A tyrosine flanked by small and nonpolar residues on a helix marks this site on phosphomevalonate dehydratase from Nitrososphaerota, the target of a 64-residue minibinder. All structures and binding effects here are predictions, and none is a measurement.

Target sequence, possibly a single domain: MNVKIIVRGKTKGTLLVSKNPINFLGGIDKKTGLVRDKNHDLFGKNLANKVLVFPFGVGSSVGAYTIYSLKYNKCAPLAMICLKADITTASGCAISNIPLVVAQKQDYESLRDGQQVSLDAVSGKLL

Starting binder: MNKIQLLALLEGEKPFENDPEVNKFFDEEIIKKMRSDQKKLIKKFKKKFSEEEASEEEFKKYLQ

In silico complex, binder last:
């Protein structure tokens, strides 16, 4: 499928899929990658070394520091796939060199949790 | 050409410059390292794209 490139990069990995927005500052343990928001569909899951799929980020722009902290602590996602690139997610990924793309809604809805993918955020392809 | 990535870096600078709440949630070491990395990336991308213009309108086109 074709994707819109926000932050360039290439990776391969397992999809971790959420249908819910992510509050990075309030909902993620920045030292471990654990999802701590009890009301989130990813509660108890770990973001580390996954290709993270979620619609968009919510909450404070300070959440970009959480994304950076995840990278610094070696527990960040390998990449992110979103329906839209909110400013917090885009800034955090850009600073942290985490590939970020936007998928069209129909393609986004075809993504399955646990699926193995190859993301090319240089040519704009997801396989 | 990654103009969108440069624009994301520049927008990220605005909320971080004078936000005292950052010190409440993050260690000073992390804050310093992130700001240093951000400044280096902005300088690198500005130098690479010195012959090209980027605009707020292009940025808004890709972000909502």
């Amino acid at each position: 499928m074709n994707v819109k490139i926000i932050v360039r990069g290439k990776t391969k990995g397992t999809l971790l899929v959420s249908k819910n927005p992510i509050n990075f500052l309030g909902g993620i343990d920045k030292k471990t990658g654990l999802v701590r928001d009890k009301n989130h569909d990813l509660f108890g899951k770990n973001l580390a070394n996954k290709v993270l799929v979620f619609p968009f980020g919510v909450g404070s722009s300070v959440g970009a520091y959480t994304i950076y902290s995840l990278k610094y602590n070696k527990c960040a996602p390998l990449a992110m796939i979103c329906l839209k690139a909110d400013i917090t997610t885009a800034s955090g990924c850009a600073i942290s060199n985490i590939p970020l793309v936007v998928a069209q809604k129909q393609d986004y809805e075809s993504l399955r949790d646990g699926q193995q993918v190859s993301l090319d955020a240089v040519s704009g392809k997801l396989l | 050409m990654n103009k969108i990535q440069l624009l994301a870096l520049l927008e990220g600078e605005k909320p971080f410059e004078n936000d005292p709440e950052v010190n409440k949630f993050f260690d000073e070491e992390i804050i310093k390292k992130m700001r240093s990395d951000q400044k280096k990336l902005i300088k690198k991308f500005k130098k690479k794209f010195s012959e090209e213009e980027a605009s707020e309108e292009e940025f808004k086109k890709y972000l909502q």

That tyrosine is target Y65. Every replacement is in the binder, and each mutant is made from and compared with the incumbent, the best design so far.

## Mutant 1

What do N2P, I4E and M34V do to the starting design?

Result: The mutant is predicted to bind far worse, and its placement is uncertain. M34, in helix 3, lay against target A64, Y65, Y68 and I95. Short, branched valine may not span that surface, though the other replacements could also be responsible.

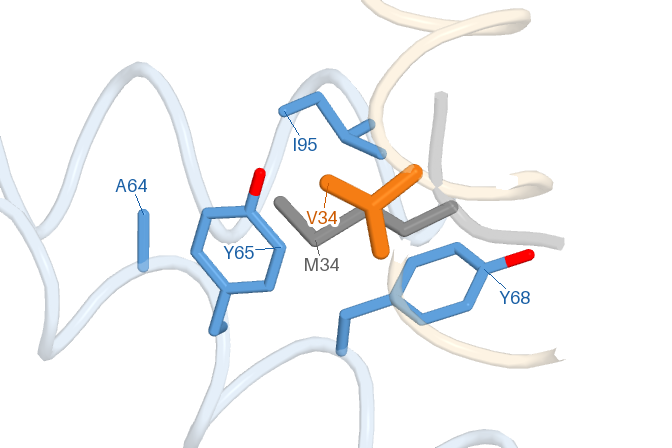
M34V beside target A64, Y65, Y68 and I95, with the old side chain gray, the new one orange and target residues blue. Here and below, any dashes link polar atoms that lie close in one sampled model; the description keeps to bonds found in a majority of the models.

## Mutant 2

How about L9V, F16G and Q38R?

Result: Predicted to bind better, this becomes the incumbent. Loop residue 16 gives up target S61, A64 and Y65, V9 only grazes the target, and R38 stays against target I95. Meanwhile, binder E21 gains a hydrogen bond to target S60 and contact with V62. Perhaps glycine's flexibility lets the neighboring helix settle differently.

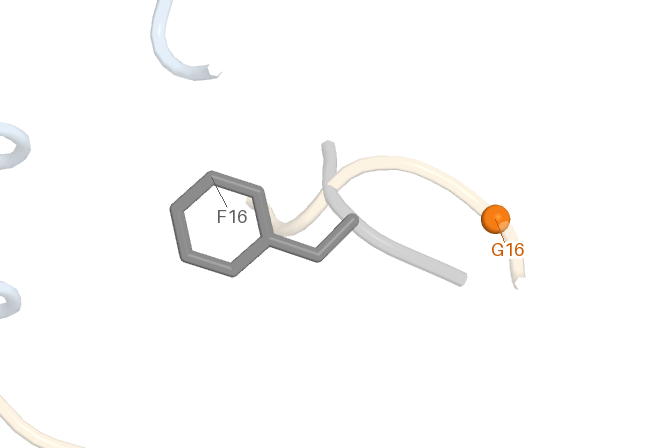
F16G, with the old binder superimposed on the new pose and no target residue near enough to draw.

## Mutant 3

Do I4E, F25N and K48E matter?

Result: Predicted binding is about the same, so the incumbent stays. Positions 4 and 48 make no lasting contact before or after. In helix 2, N25 keeps phenylalanine's contact with target L25 and its backbone hydrogen bond to target K30, suggesting the ring is dispensable.

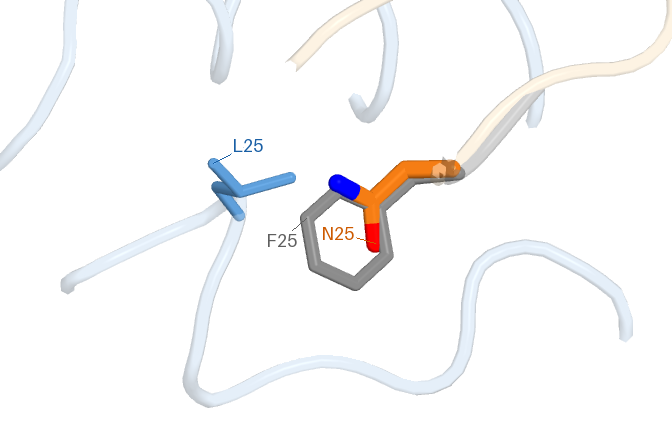
F25N next to target L25.

## Mutant 4

What follows from V9I, E13A and I31M?

Result: By the score, the mutant is far inferior. I9 reaches target A90 and S91, M31 still meets target Y65, and position 13 remains marginal. Binder F25 loses target L25, and binder E29 its hydrogen bond to target Y72, but the contacts do not explain so large a drop.

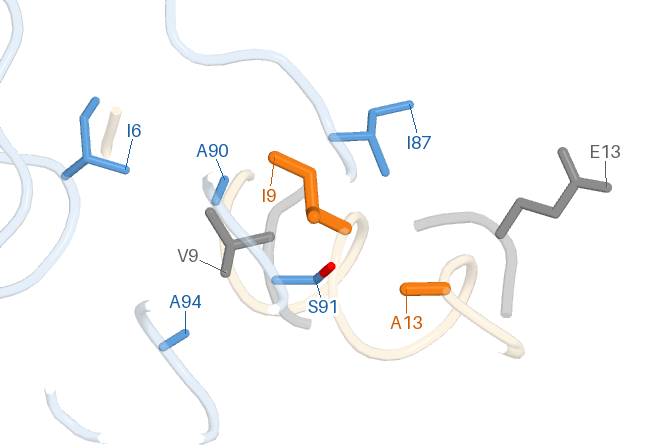
V9I and E13A near target I87, A90, S91 and A94.

## Mutant 5

Where do Q5W, F26L and K33E lead?

Result: Binding is predicted to be far worse, with no reliable arrangement of the complex. The loop's F26 covered target L25, K30, V62, Y65 and T66, which leucine may be too small to do. K33E also shortens and reverses the charge of a side chain that lay along target Y68 and Y72.

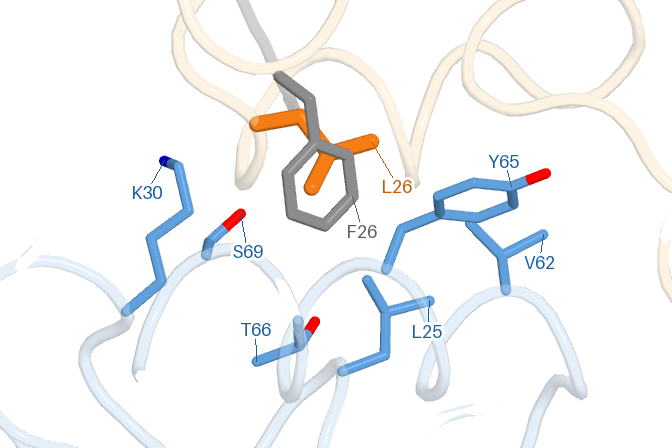
F26L among target L25, K30, V62, Y65 and T66.

## Mutant 6

And E21S, F26V, D37K and L41K?

Result: This mutant is far inferior by the score and cannot be placed with confidence. Valine shrinks position 26 further still. The carboxylates of E21 and D37, which hydrogen-bonded to target S60 and Y68 respectively, also disappear, so several losses may add up.

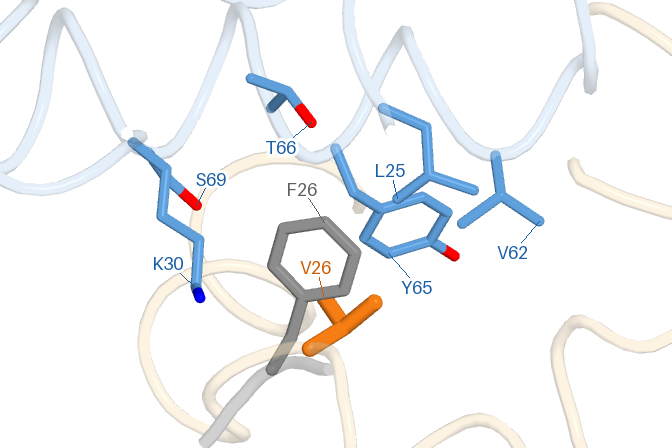
F26V, superimposed on the earlier pose, among target L25, K30, V62, Y65 and T66.

## Mutant 7

What happens with V9L, K14P, I30L and K43E?

Result: The mutant is predicted to bind better and takes over as incumbent. Restored L9 regains target A94 and I95. Where K14 made no lasting contact, P14 rests against target A64, Y65 and I95. L30 extends from target Y72 to Y68 and S69, while position 43 stays out of contact. Broader nonpolar coverage plausibly explains the gain.

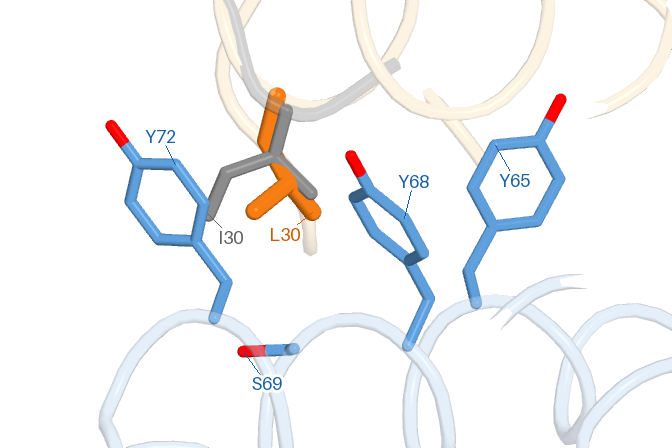
I30L beside target Y65, Y68, S69 and Y72.

## Mutant 8

What if those positions become L9G, P14D and L30E?

Result: Far worse binding is predicted, and no dependable pose emerges. Glycine removes the side chain that met target A94 and I95. The two acids put charge where proline and leucine covered tyrosine rings, and burying charge is generally costly.

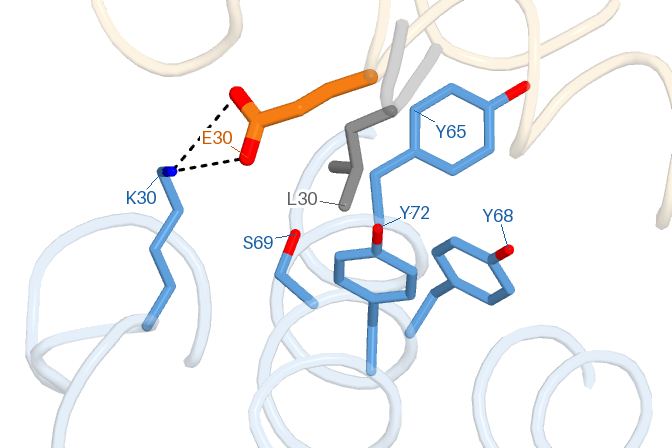
L30E beside target Y65, Y68, S69 and Y72.

## Mutant 9

How do I4L, D19W, M34Y and R35W fare?

Result: The score marks them as far inferior. W19 gains a firmer contact with target V62 and Y34 keeps methionine's partners, but L4 leaves target I6 and W35 loses arginine's hydrogen bond to target Y65. Binder P14 also leaves target A64 and I95, possibly crowded out by the new ring at 34.

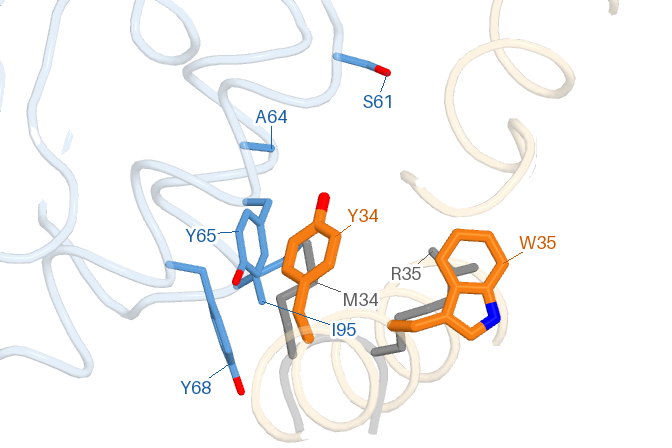
M34Y and R35W near target A64, Y65, Y68 and I95.

## Mutant 10

What comes of L9F, L41M and L63Q?

Result: The mutant is predicted to bind far worse. F9 trades target A94 and I95 for I87, and Q63 loses target I6, although M41 adds target A94. Binder N2, I4 and Q5 lose contacts along the target's I6–R8 stretch, suggesting that helix 1 is dislodged.

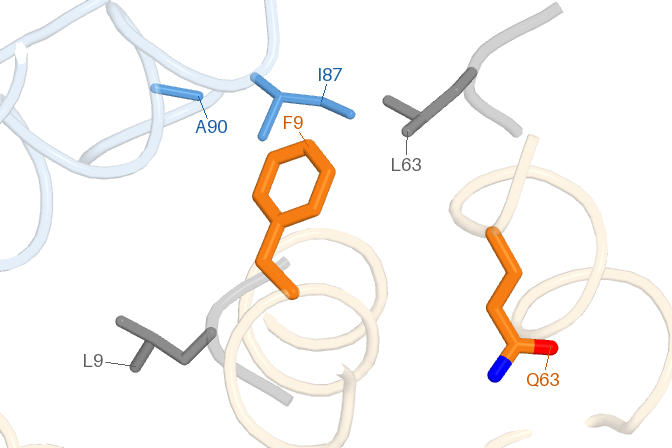
L9F and L63Q near target I87 and A90, with the old binder superimposed on the new pose.

## Mutant 11

What about L9I, E17A and K33R?

Result: Inferior by the score, this mutant is set aside. R33 adds target Y68, and position 17 remains out of contact. However, I9 keeps only target A94, and binder P14 loses target A64 and I95. Leucine's branch, farther from the backbone, may reach I95 more easily than isoleucine's.

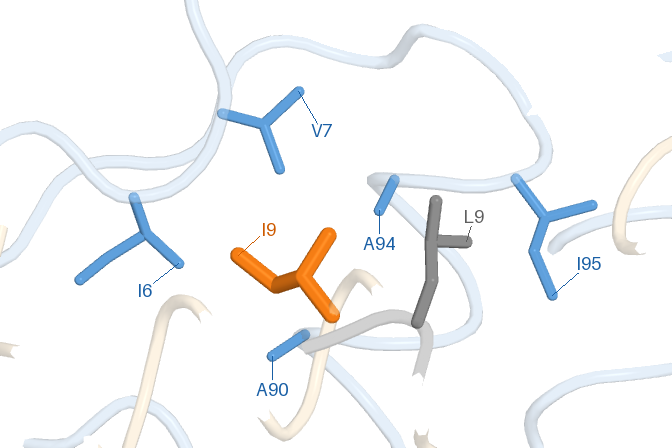
L9I near target A90, A94 and I95.

## Mutant 12

What is the effect of I4M, I31N and L63R?

Result: Predicted binding is far worse, and the pose is unresolved. I31 lay against target Y65, and I4 and L63 against target I6. Polar asparagine and charged arginine are probably poor substitutes on those surfaces.

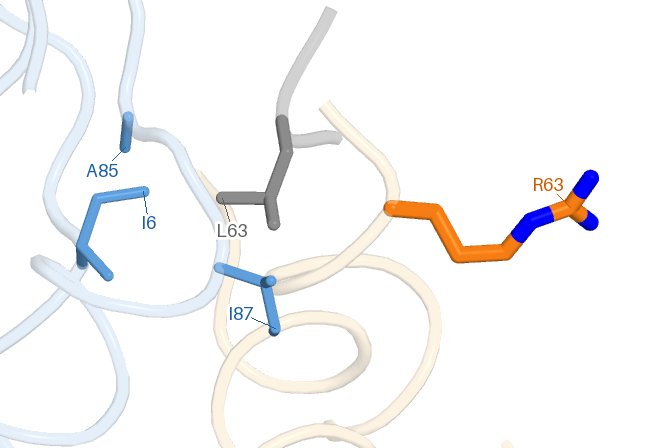
L63R, superimposed on the earlier pose, near target I6, A85 and I87.

## Mutant 13

How does the binder respond to E11G, F25Y, I31L and R38L?

Result: It is far inferior by the score. Y25 adds side-chain contact with target K30, L31 and L38 keep their partners, and G11 loses a marginal touch on target I87. Yet the binder shifts, shedding contacts with target I6, V7 and R8. Which replacement moves it is unclear.

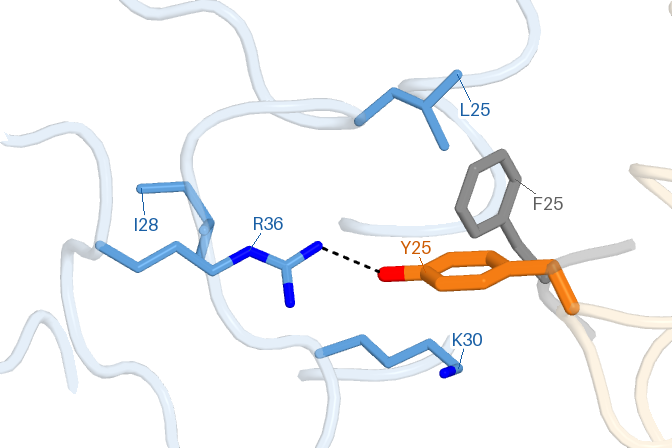
F25Y near target L25, I28, K30 and R36.

## Mutant 14

What do M34W, F59Y, Y62D and L63Y bring?

Result: They are predicted to make binding far worse. W34 keeps methionine's partners and adds a hydrogen bond to target Y65. The pose shifts, however, and the end of helix 3 lets go of target I87, K4 and I6. One added bond apparently cannot offset this.

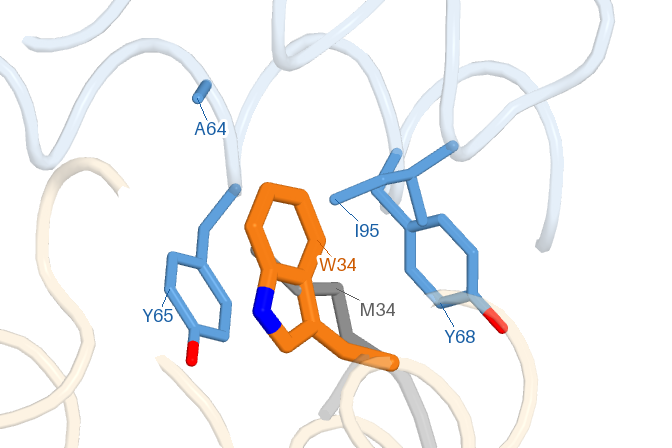
M34W among target A64, Y65, Y68 and I95.

## Mutant 15

Do M1Y, Q5H, E21D and R38M change the picture?

Result: By the score, the mutant falls far below the incumbent. Y1 makes no lasting contact, H5 loses target V7 and A94, and M38 retains target I95 in a shifted pose. D21 keeps the charge but loses the hydrogen bond to target S60, probably because aspartate is one carbon shorter.

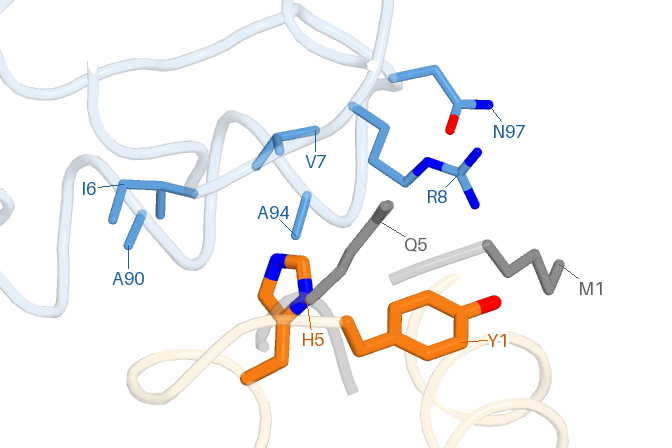
Q5H and M1Y near target I6, V7, R8 and A94.

## Mutant 16

What of I4E, E29I and Y62I?

Result: The prediction is far worse binding, without a trustworthy pose. Y62 lay against target K4 and I6, while E29 only brushed target Y72. Losing the ring may matter, but the contacts do not settle the cause.

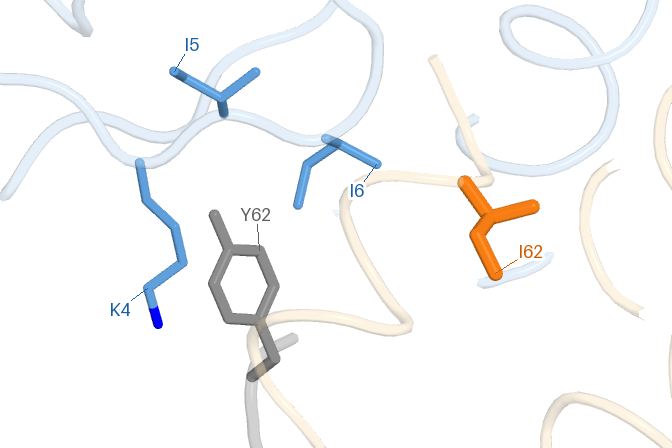
Y62I, superimposed on the earlier pose, beside target K4, I5 and I6.

## Mutant 17

What do I4E, F25N and L41K do together?

Result: Superior by the score, this is the new incumbent. E4 and N25 keep their predecessors' contacts. K41 still lies along target I95 and now hydrogen-bonds to its backbone, as suits a long chain with an amine tip. Binder Q5 gains a backbone-to-backbone hydrogen bond with target I6, while F59, Y62 and L63 lose contacts. The similar mutant 3 lacked L41K and made little difference, which hints at the lysine, but it came from a different incumbent.

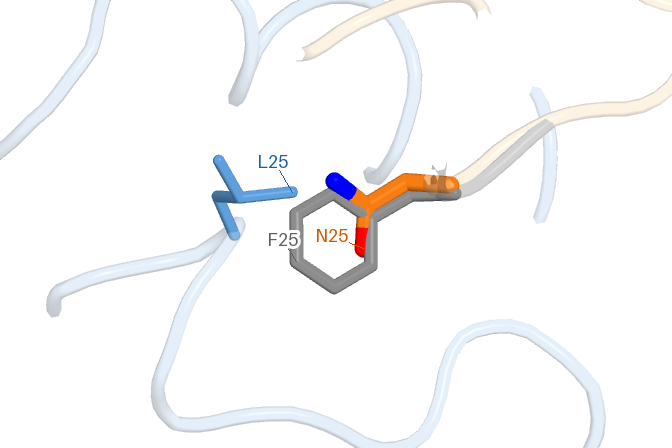
F25N alongside target L25.

## What the target asks of a binder

Mutant 17 is the best overall, predicted to bind far better than the start and with a confidently modelled interface. It carries I4E, K14P, F16G, F25N, I30L, R38 from Q38R, L41K and K43E.

Final binder: MNKEQLLALLEGEPPGENDPEVNKNFDEELIKKMRSDRKKKIEKFKKKFSEEEASEEEFKKYLQ

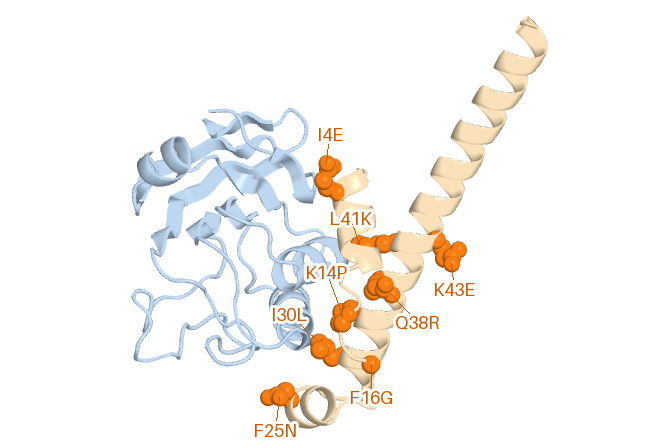
The final complex, with the target pale blue, the binder pale orange and side chains that differ from the start as orange spheres.

The predictions favor surrounding target Y65 with nonpolar side chains: binder P14, V22, I31, M34 and the broad ring of F26. They favor leucine at 9 for target A94 and I95, and at 30 for target Y68 and Y72. Around this core, they favor polar side chains long enough to hydrogen-bond: binder E21 to target S60, R35 to Y65, D37 to Y68 and K41 to the I95 backbone. Binder positions 4 and 25 tolerate polar residues.

The patterns to avoid are smaller side chains at 21 or 26, valine or large rings at 34, acids at 14 and 30, and disturbing helix 1 where it meets target I6–R8. Every replacement came with others, so these preferences remain inferences.